Biochemist: The target is a DUF1876 family protein from Actinomycetota, possibly a single domain of it: MENLSLHPWKLVFETREDEDHCDMVVHLDAGDRSLSGHGRSRRNPTDPSLPQVGEELAAARALHNLANRLADDAWSMIEERQVQSRVVDA

The starting design is an 89-residue minibinder: MSEEEIKRYKKYAKIKTLIGMGIIDPSYFSEEEQKEIKRMFEEMPEEALTDPEVRRILREGAREVNKAAEEAINNDESLGNIDIKKLLQ

A model of the two together, with the target as the first chain:
């Protein structure tokens, strides 16, 4: 049986709310690095009896922000290698 | 790339990031500005995919917004406290 090395990435969400808004932070722990995403929404602007809608939208926005930051990190590494590959010693 | 183009790309990256995070809504801008932002967003993603220099500038703009958000949280402040006008200067 092959041993697969598991390197779990963990997400922890933290929320801060006031009367009008929900701020969400999602923290990624990827072992040797960490990164956060941020999102914000009104606290249920169309139906104040459903506060969880604001939290869900803020969380979705935080996840989108985190995904963009991860993609930026990945492209930054790829492009750094491309610059190194284009440097040719004659 | 001209310094003016660099500032333009960075500003639109900041706007895209602020809107995506929900810190501002597109209605923060005038209707004329919204049209220009929409056009720029439609063209900018494809440009970013093909030009590493543009992608670097867009990442720098996004990083400034992300830093402002991190500072607000670290100071126990709302994301609504971010000074948008200063950030978009």
């Amino acid at each position: 049986m092959e041993n697969l090395s598991l390197h779990p990435w963990k997400l922890v969400f933290e929320t801060r709310e006031d009367e009008d808004h929900c701020d969400m932070v999602v923290h990624l722990d990827a072992g040797d690095r960490s990164l956060s995403g941020h999102g914000r929404s009104r606290r249920n602007p169309t139906d104040p009896s459903l506060p969880q809608v604001g939290e869900e939208l803020a969380a979705a926005r935080a996840l989108h922000n985190l995904a963009n930051r991860l993609a930026d990190d990945a492209w930054s590494m790829i492009e750094e290698r491309q610059v190194q590959s284009r440097v040719v010693d004659a | 790339m001209s310094e003016e183009e660099i500032k333009r790309y960075k500003k639109y990256a900041k706007i895209k990031t602020l809107i995506g995070m929900g810190i501002i809504d597109p209605s923060y801008f005038s209707e004329e500005e919204q049209k220009e932002i929409k056009r720029m967003f439609e063209e900018m993603p494809e440009e970013a995919l093909t030009d590493p220099e543009v992608r670097r500038i867009l990442r720098e703009g996004a990083r400034e917004v992300n830093k402002a958000a991190e500072e607000a949280i670290n100071n126990d402040e709302s994301l609504g406290n971010i000074d948008i006008k200063k950030l978009l200067q």

How does it sit?

Structural biologist: All the structures and outcomes here are computed predictions, untested by experiment. Binder helix 3 runs from the target's helical residues Glu79, Arg69 and Asn65 to its strand residues His38 and Val25. The following binder loop reaches target Arg16, Asp23 and Arg40, and helix 1 contributes Met21.

Biochemist: What does Ile23Phe + Ala69Val do to the binder?

Structural biologist: Loop residue Ile23 grazes target Arg40, and Ala69 in helix 3 rests on target His38. The pair is expected to hurt. Phe23 finds no steady partner, and although Val69 keeps His38, binder Pro52, Glu70 and Ile73 lose packing. Valine may displace the helix, but neither mutation is isolated.

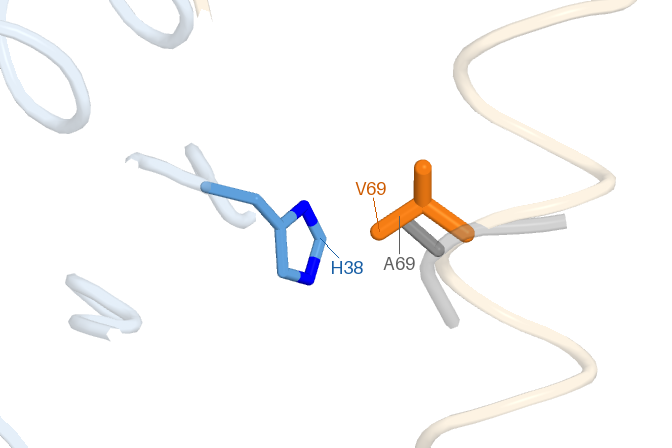
Ala69Val beside target His38, with the old side chain gray, the new one orange and target residues blue. In every panel, a dashed line is a polar contact in that particular model; the description keeps to bonds found in a majority of the models.

Biochemist: And Ile73Trp?

Structural biologist: Ile73, in helix 3, lies against target Val25. On this template, meaning the best design so far, the mutation is expected to hurt badly. The mutant has no reliable placement, so contacts cannot explain why.

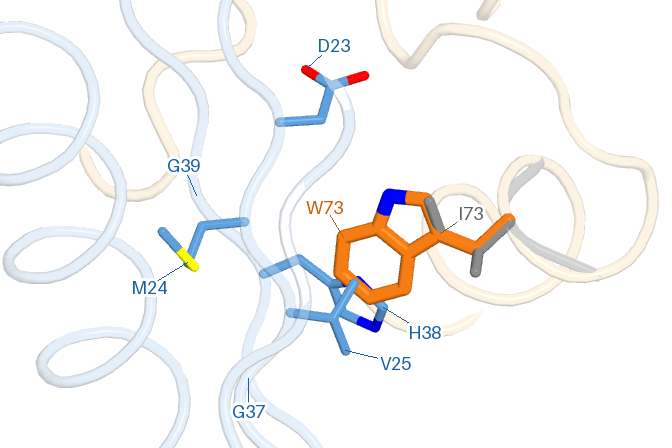
Ile73Trp laid onto the earlier pose, near target Asp23, Val25 and His38.

Biochemist: What about Asn66Phe?

Structural biologist: Asn66, in helix 3, hydrogen-bonds to target Asn65 and leans on target Arg69. Phenylalanine is expected to hurt. The pose becomes uncertain, perhaps because the ring cannot supply that hydrogen bond.

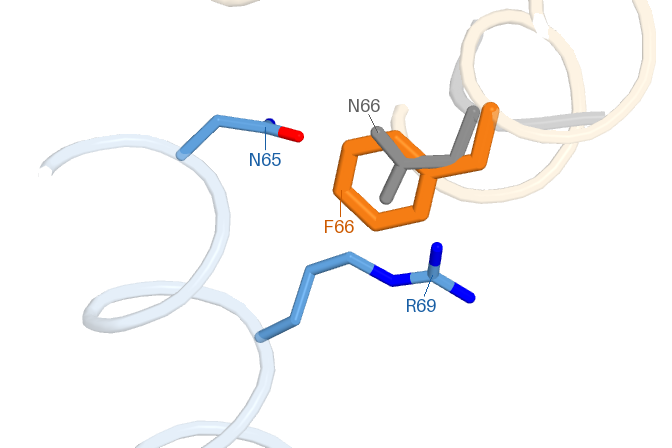
Asn66Phe with target Asn65 and Arg69.

Biochemist: How does Met21Ile fare?

Structural biologist: Met21 touches target His38 and Asn65, and its backbone hydrogen-bonds to that of target Arg40. This mutation is expected to help, and it enters the template. Ile21 keeps those contacts and adds target Gly39. A branched, less flexible side chain probably fits more snugly against the strand.

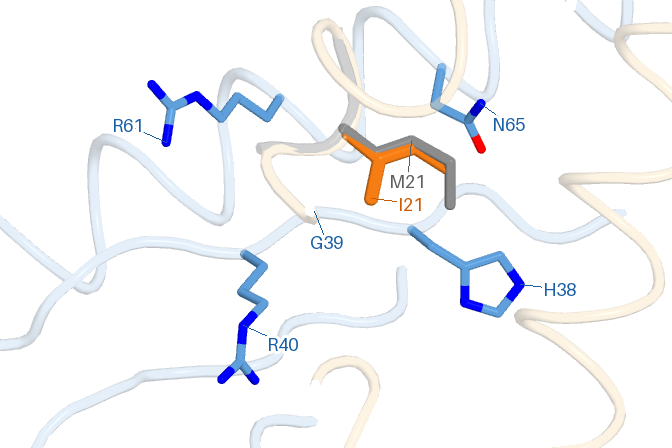
Met21Ile among target His38, Gly39, Arg40 and Asn65.

Biochemist: What happens with Asn66Glu + Ile73Tyr?

Structural biologist: The old residues meet target Asn65 and Arg69, and target Val25, respectively. Replacing both is expected to hurt greatly. No dependable pose emerges. Losing the binder's Asn66 amide may matter, though this pair cannot establish that.

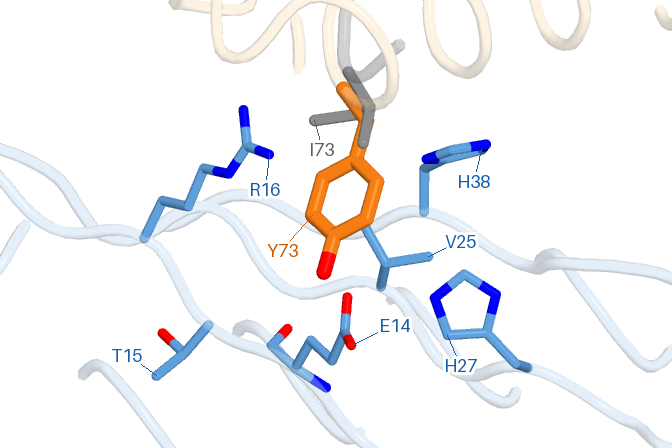
Ile73Tyr laid onto the earlier pose, near target Glu14, Arg16, Val25 and His27.

Biochemist: And Glu77Asn, in the binder loop?

Structural biologist: Glu77 only brushes target Arg16, and the swap is expected to make little difference. Asn77 lies against Arg16 and hydrogen-bonds to it, while binder Leu79 gains target His38. However, binder Asp76 loses its salt bridge to Arg16, and Ser78 its hydrogen bond to target Arg40. These changes may cancel, and the template stays.

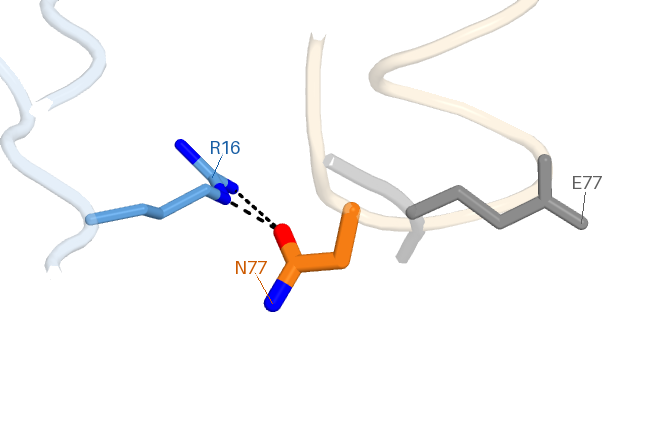
Glu77Asn beside target Arg16.

Biochemist: What about Ile73Tyr + Ser78Lys?

Structural biologist: Ile73 contacts target Val25, and loop residue Ser78 bonds to target Arg40. Together the mutations are expected neither to help nor to hurt, and are not kept. Tyr73 hydrogen-bonds to target Glu14 and His27, makes a backbone hydrogen bond with Arg16, and spreads across the strands. Lys78 forms a salt bridge with target Asp18. Losing serine's bond might offset these gains.

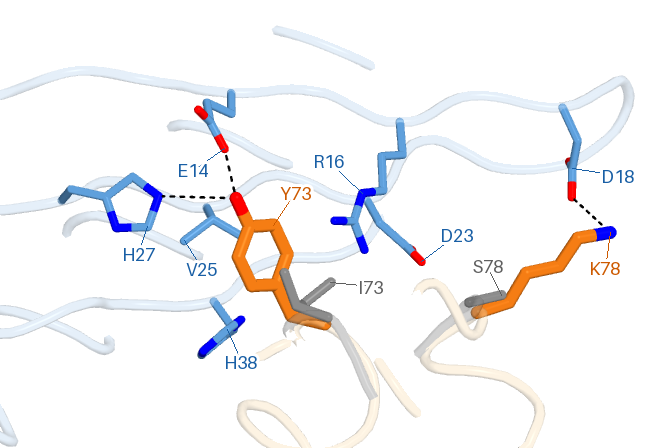
Ile73Tyr + Ser78Lys with target Glu14, Arg16, Asp18, Val25 and His27.

Biochemist: And Asn66Val?

Structural biologist: That removes the amide facing target Asn65 and Arg69, and is expected to hurt severely. The binder cannot be placed with confidence. Valine's side chain cannot hydrogen-bond and suits helices poorly, and either could contribute.

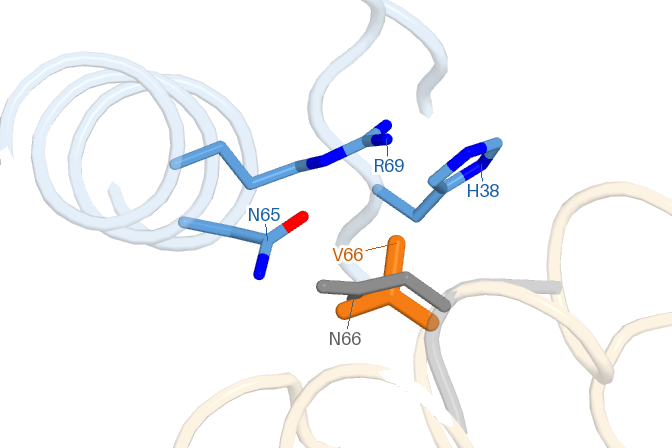
Asn66Val near target His38, Asn65 and Arg69.

Biochemist: What does Leu79Asp do?

Structural biologist: Loop residue Leu79 nestles against target Asp23 and Arg40, with a backbone hydrogen bond to Asp23. Aspartate is expected to hurt. It merely skims target Asp18 and Arg40. Binder Ile73 shifts from target Val25 to His38, while binder Asp76 and Ser78 lose their bonds. Lost packing and repulsion from Asp23 plausibly dislodge the loop.

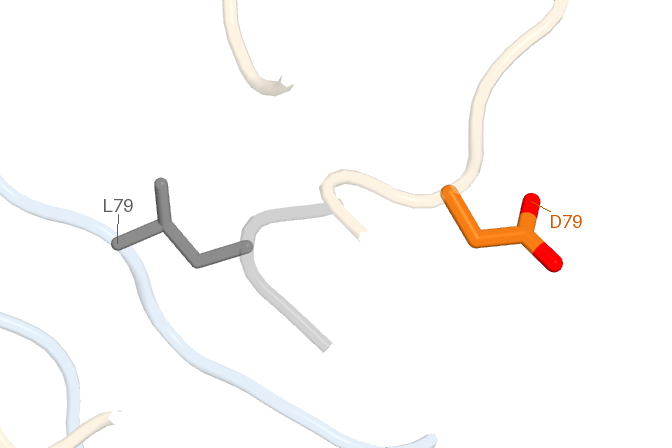
Leu79Asp with the old binder laid onto the new pose and no target residue close enough to draw.

Biochemist: How about Ile73Leu?

Structural biologist: Exchanging the isoleucine on target Val25 for its isomer is expected to be neutral, so the template stands. Leucine keeps Val25 and also reaches target His38, probably offering much the same hydrophobic surface.

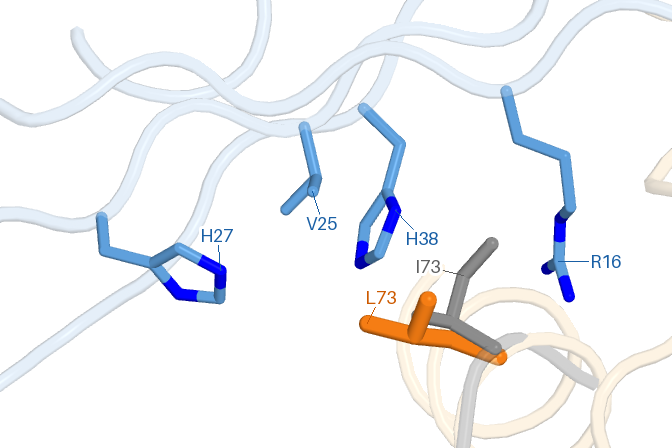
Ile73Leu with target Arg16, Val25, His27 and His38.

Biochemist: And Ile73Trp on the current template?

Structural biologist: Ile73 still sits on target Val25. Here tryptophan is expected to help, and it is carried forward. It covers target Glu14, Thr15, Arg16, Asp23, Met24, Val25 and His38, with a backbone hydrogen bond to Arg16, although binder Glu70 loses its salt bridge to target Arg69. The broad ring likely buries more strand surface. Only Met21Ile separates this mutant from the earlier tryptophan mutant, so the benefit appears to depend on it, for reasons the contacts leave unclear.

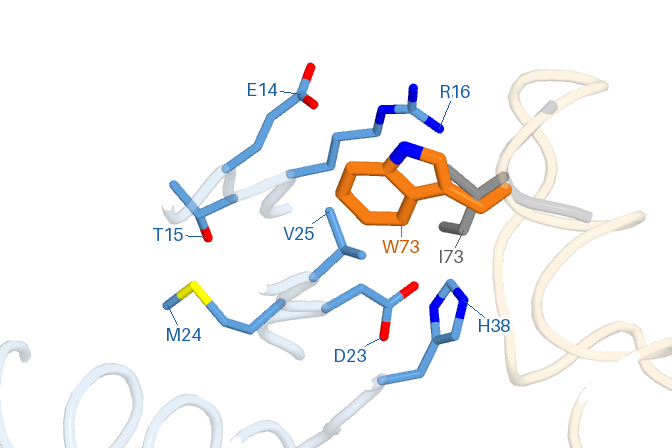
Ile73Trp against target Glu14, Arg16, Asp23, Val25 and His38.

Biochemist: What about Trp73Gln?

Structural biologist: Giving up the ring that spans those target strands is expected to hurt. Gln73 touches only target Val25. Binder Glu70 regains its salt bridge and Asp76 adds a backbone hydrogen bond with target Arg16, while binder Arg59 leaves target Ser76. The polar gains apparently cannot replace the lost coverage.

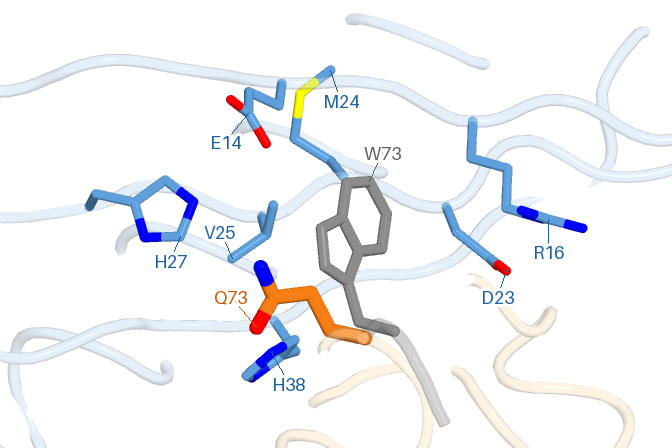
Trp73Gln near target Arg16, Val25 and His38.

Biochemist: How does Arg59Asp + Gly80Tyr fare?

Structural biologist: Arg59, in helix 3, lies along target Asp72 and Ser76 and forms a salt bridge with Glu79. Loop residue Gly80 hardly meets target Arg40. This mutant is expected to hurt a great deal. Asp59 loses the bridge and sits against the like-charged Asp72, while Tyr80 rests on Arg40. Charge reversal is the likelier cause, though the two effects are not separated.

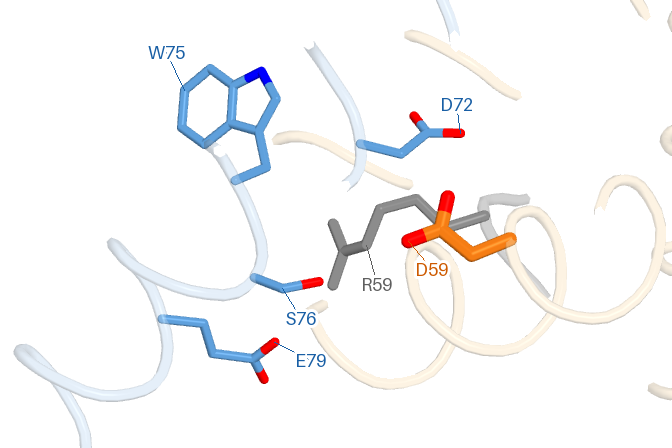
Arg59Asp with target Asp72, Trp75, Ser76 and Glu79.

Biochemist: And Pro52Asn + Arg63Glu?

Structural biologist: Both are in helix 3, where Pro52 now just grazes target Glu79 and Arg63 has no steady target partner. The pair is expected to help, and both join the template. Asn52 settles against Glu79, and Glu63 forms a salt bridge with target Arg69. Better charge matching may contribute, but neither mutation can take sole credit.

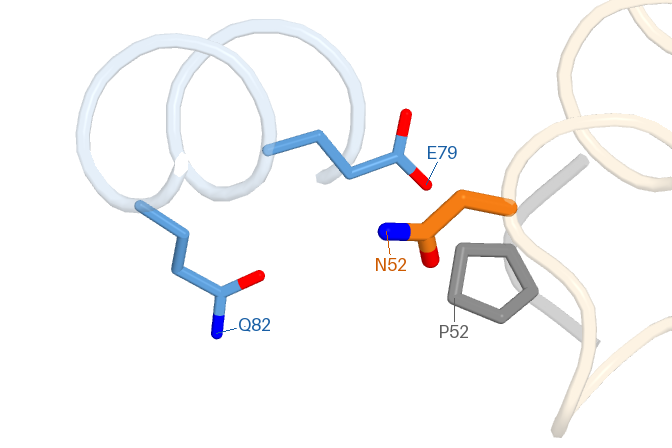
Pro52Asn beside target Glu79 and Gln82.

Biochemist: What happens with Leu79Tyr?

Structural biologist: Leu79 holds the binder loop against target Asp23 and Arg40. Tyrosine is expected to hurt sharply. There is no trustworthy pose to interpret, though the site may need leucine's particular size and nonpolar shape.

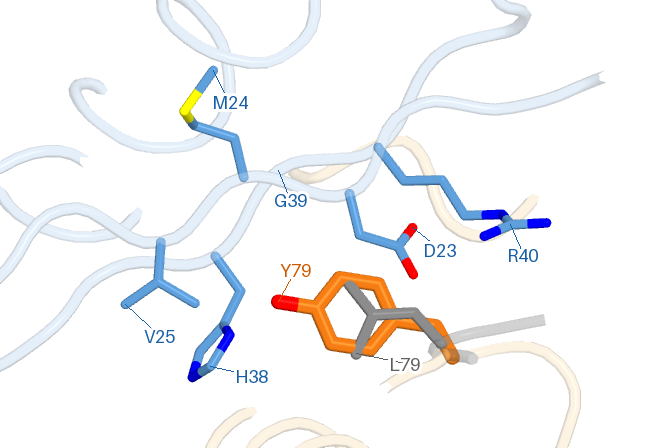
Leu79Tyr laid onto the earlier pose, near target Asp23, His38 and Arg40.

Biochemist: And Asp76Glu?

Structural biologist: Loop residue Asp76 forms a salt bridge with target Arg16. Lengthening it is expected to change little, and the mutation is not kept. Glu76 scarcely contacts Arg16, suggesting that this bridge is dispensable.

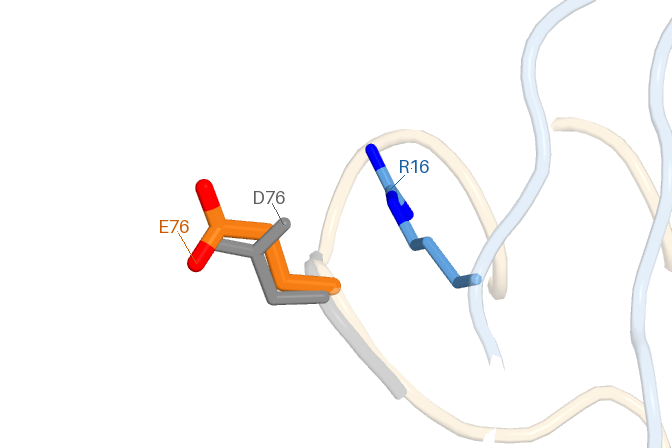
Asp76Glu beside target Arg16.

Biochemist: Which design comes out best overall?

Structural biologist: The one carrying Met21Ile + Pro52Asn + Arg63Glu + Ile73Trp, which has a confidently modelled interface and is predicted to be far better than the start: MSEEEIKRYKKYAKIKTLIGIGIIDPSYFSEEEQKEIKRMFEEMPEEALTDNEVRRILREGAEEVNKAAEEAWNNDESLGNIDIKKLLQ

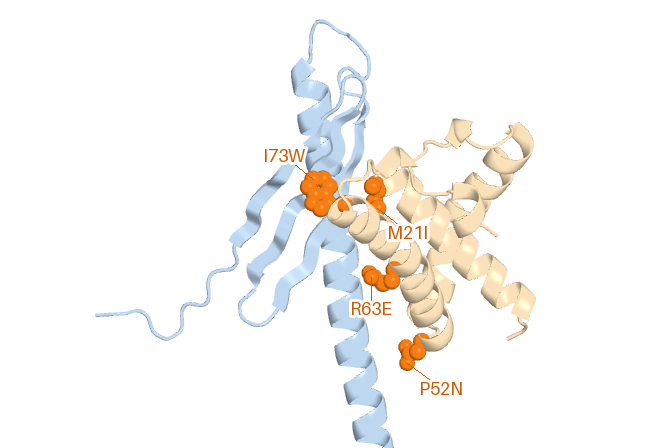
The final complex, with the target pale blue, the binder pale orange and side chains that differ from the start as orange spheres.

Biochemist: So what does this target want from a binder?

Structural biologist: The predictions favor hydrophobic packing on its strands: binder Ile21 against target His38 and Gly39, Trp73 over target Val25 and its neighbors, and Leu79 against target Asp23 and Arg40. The tryptophan is favored with Ile21 present, but not with Met21.

Along the target's helical surface, they favor matched polar groups. Binder Asn66 bonds to target Asn65, binder Arg55 and Arg59 pair with target Glu79, and binder Glu63 and Glu70 both pair with target Arg69 in the final design. Glu63 is supported only together with Asn52.

They disfavor phenylalanine or valine at binder position 66, aspartate or tyrosine at 79, and glutamine in place of Trp73. An acid at 59 and valine at 69 also look risky, though that evidence comes only from double mutants.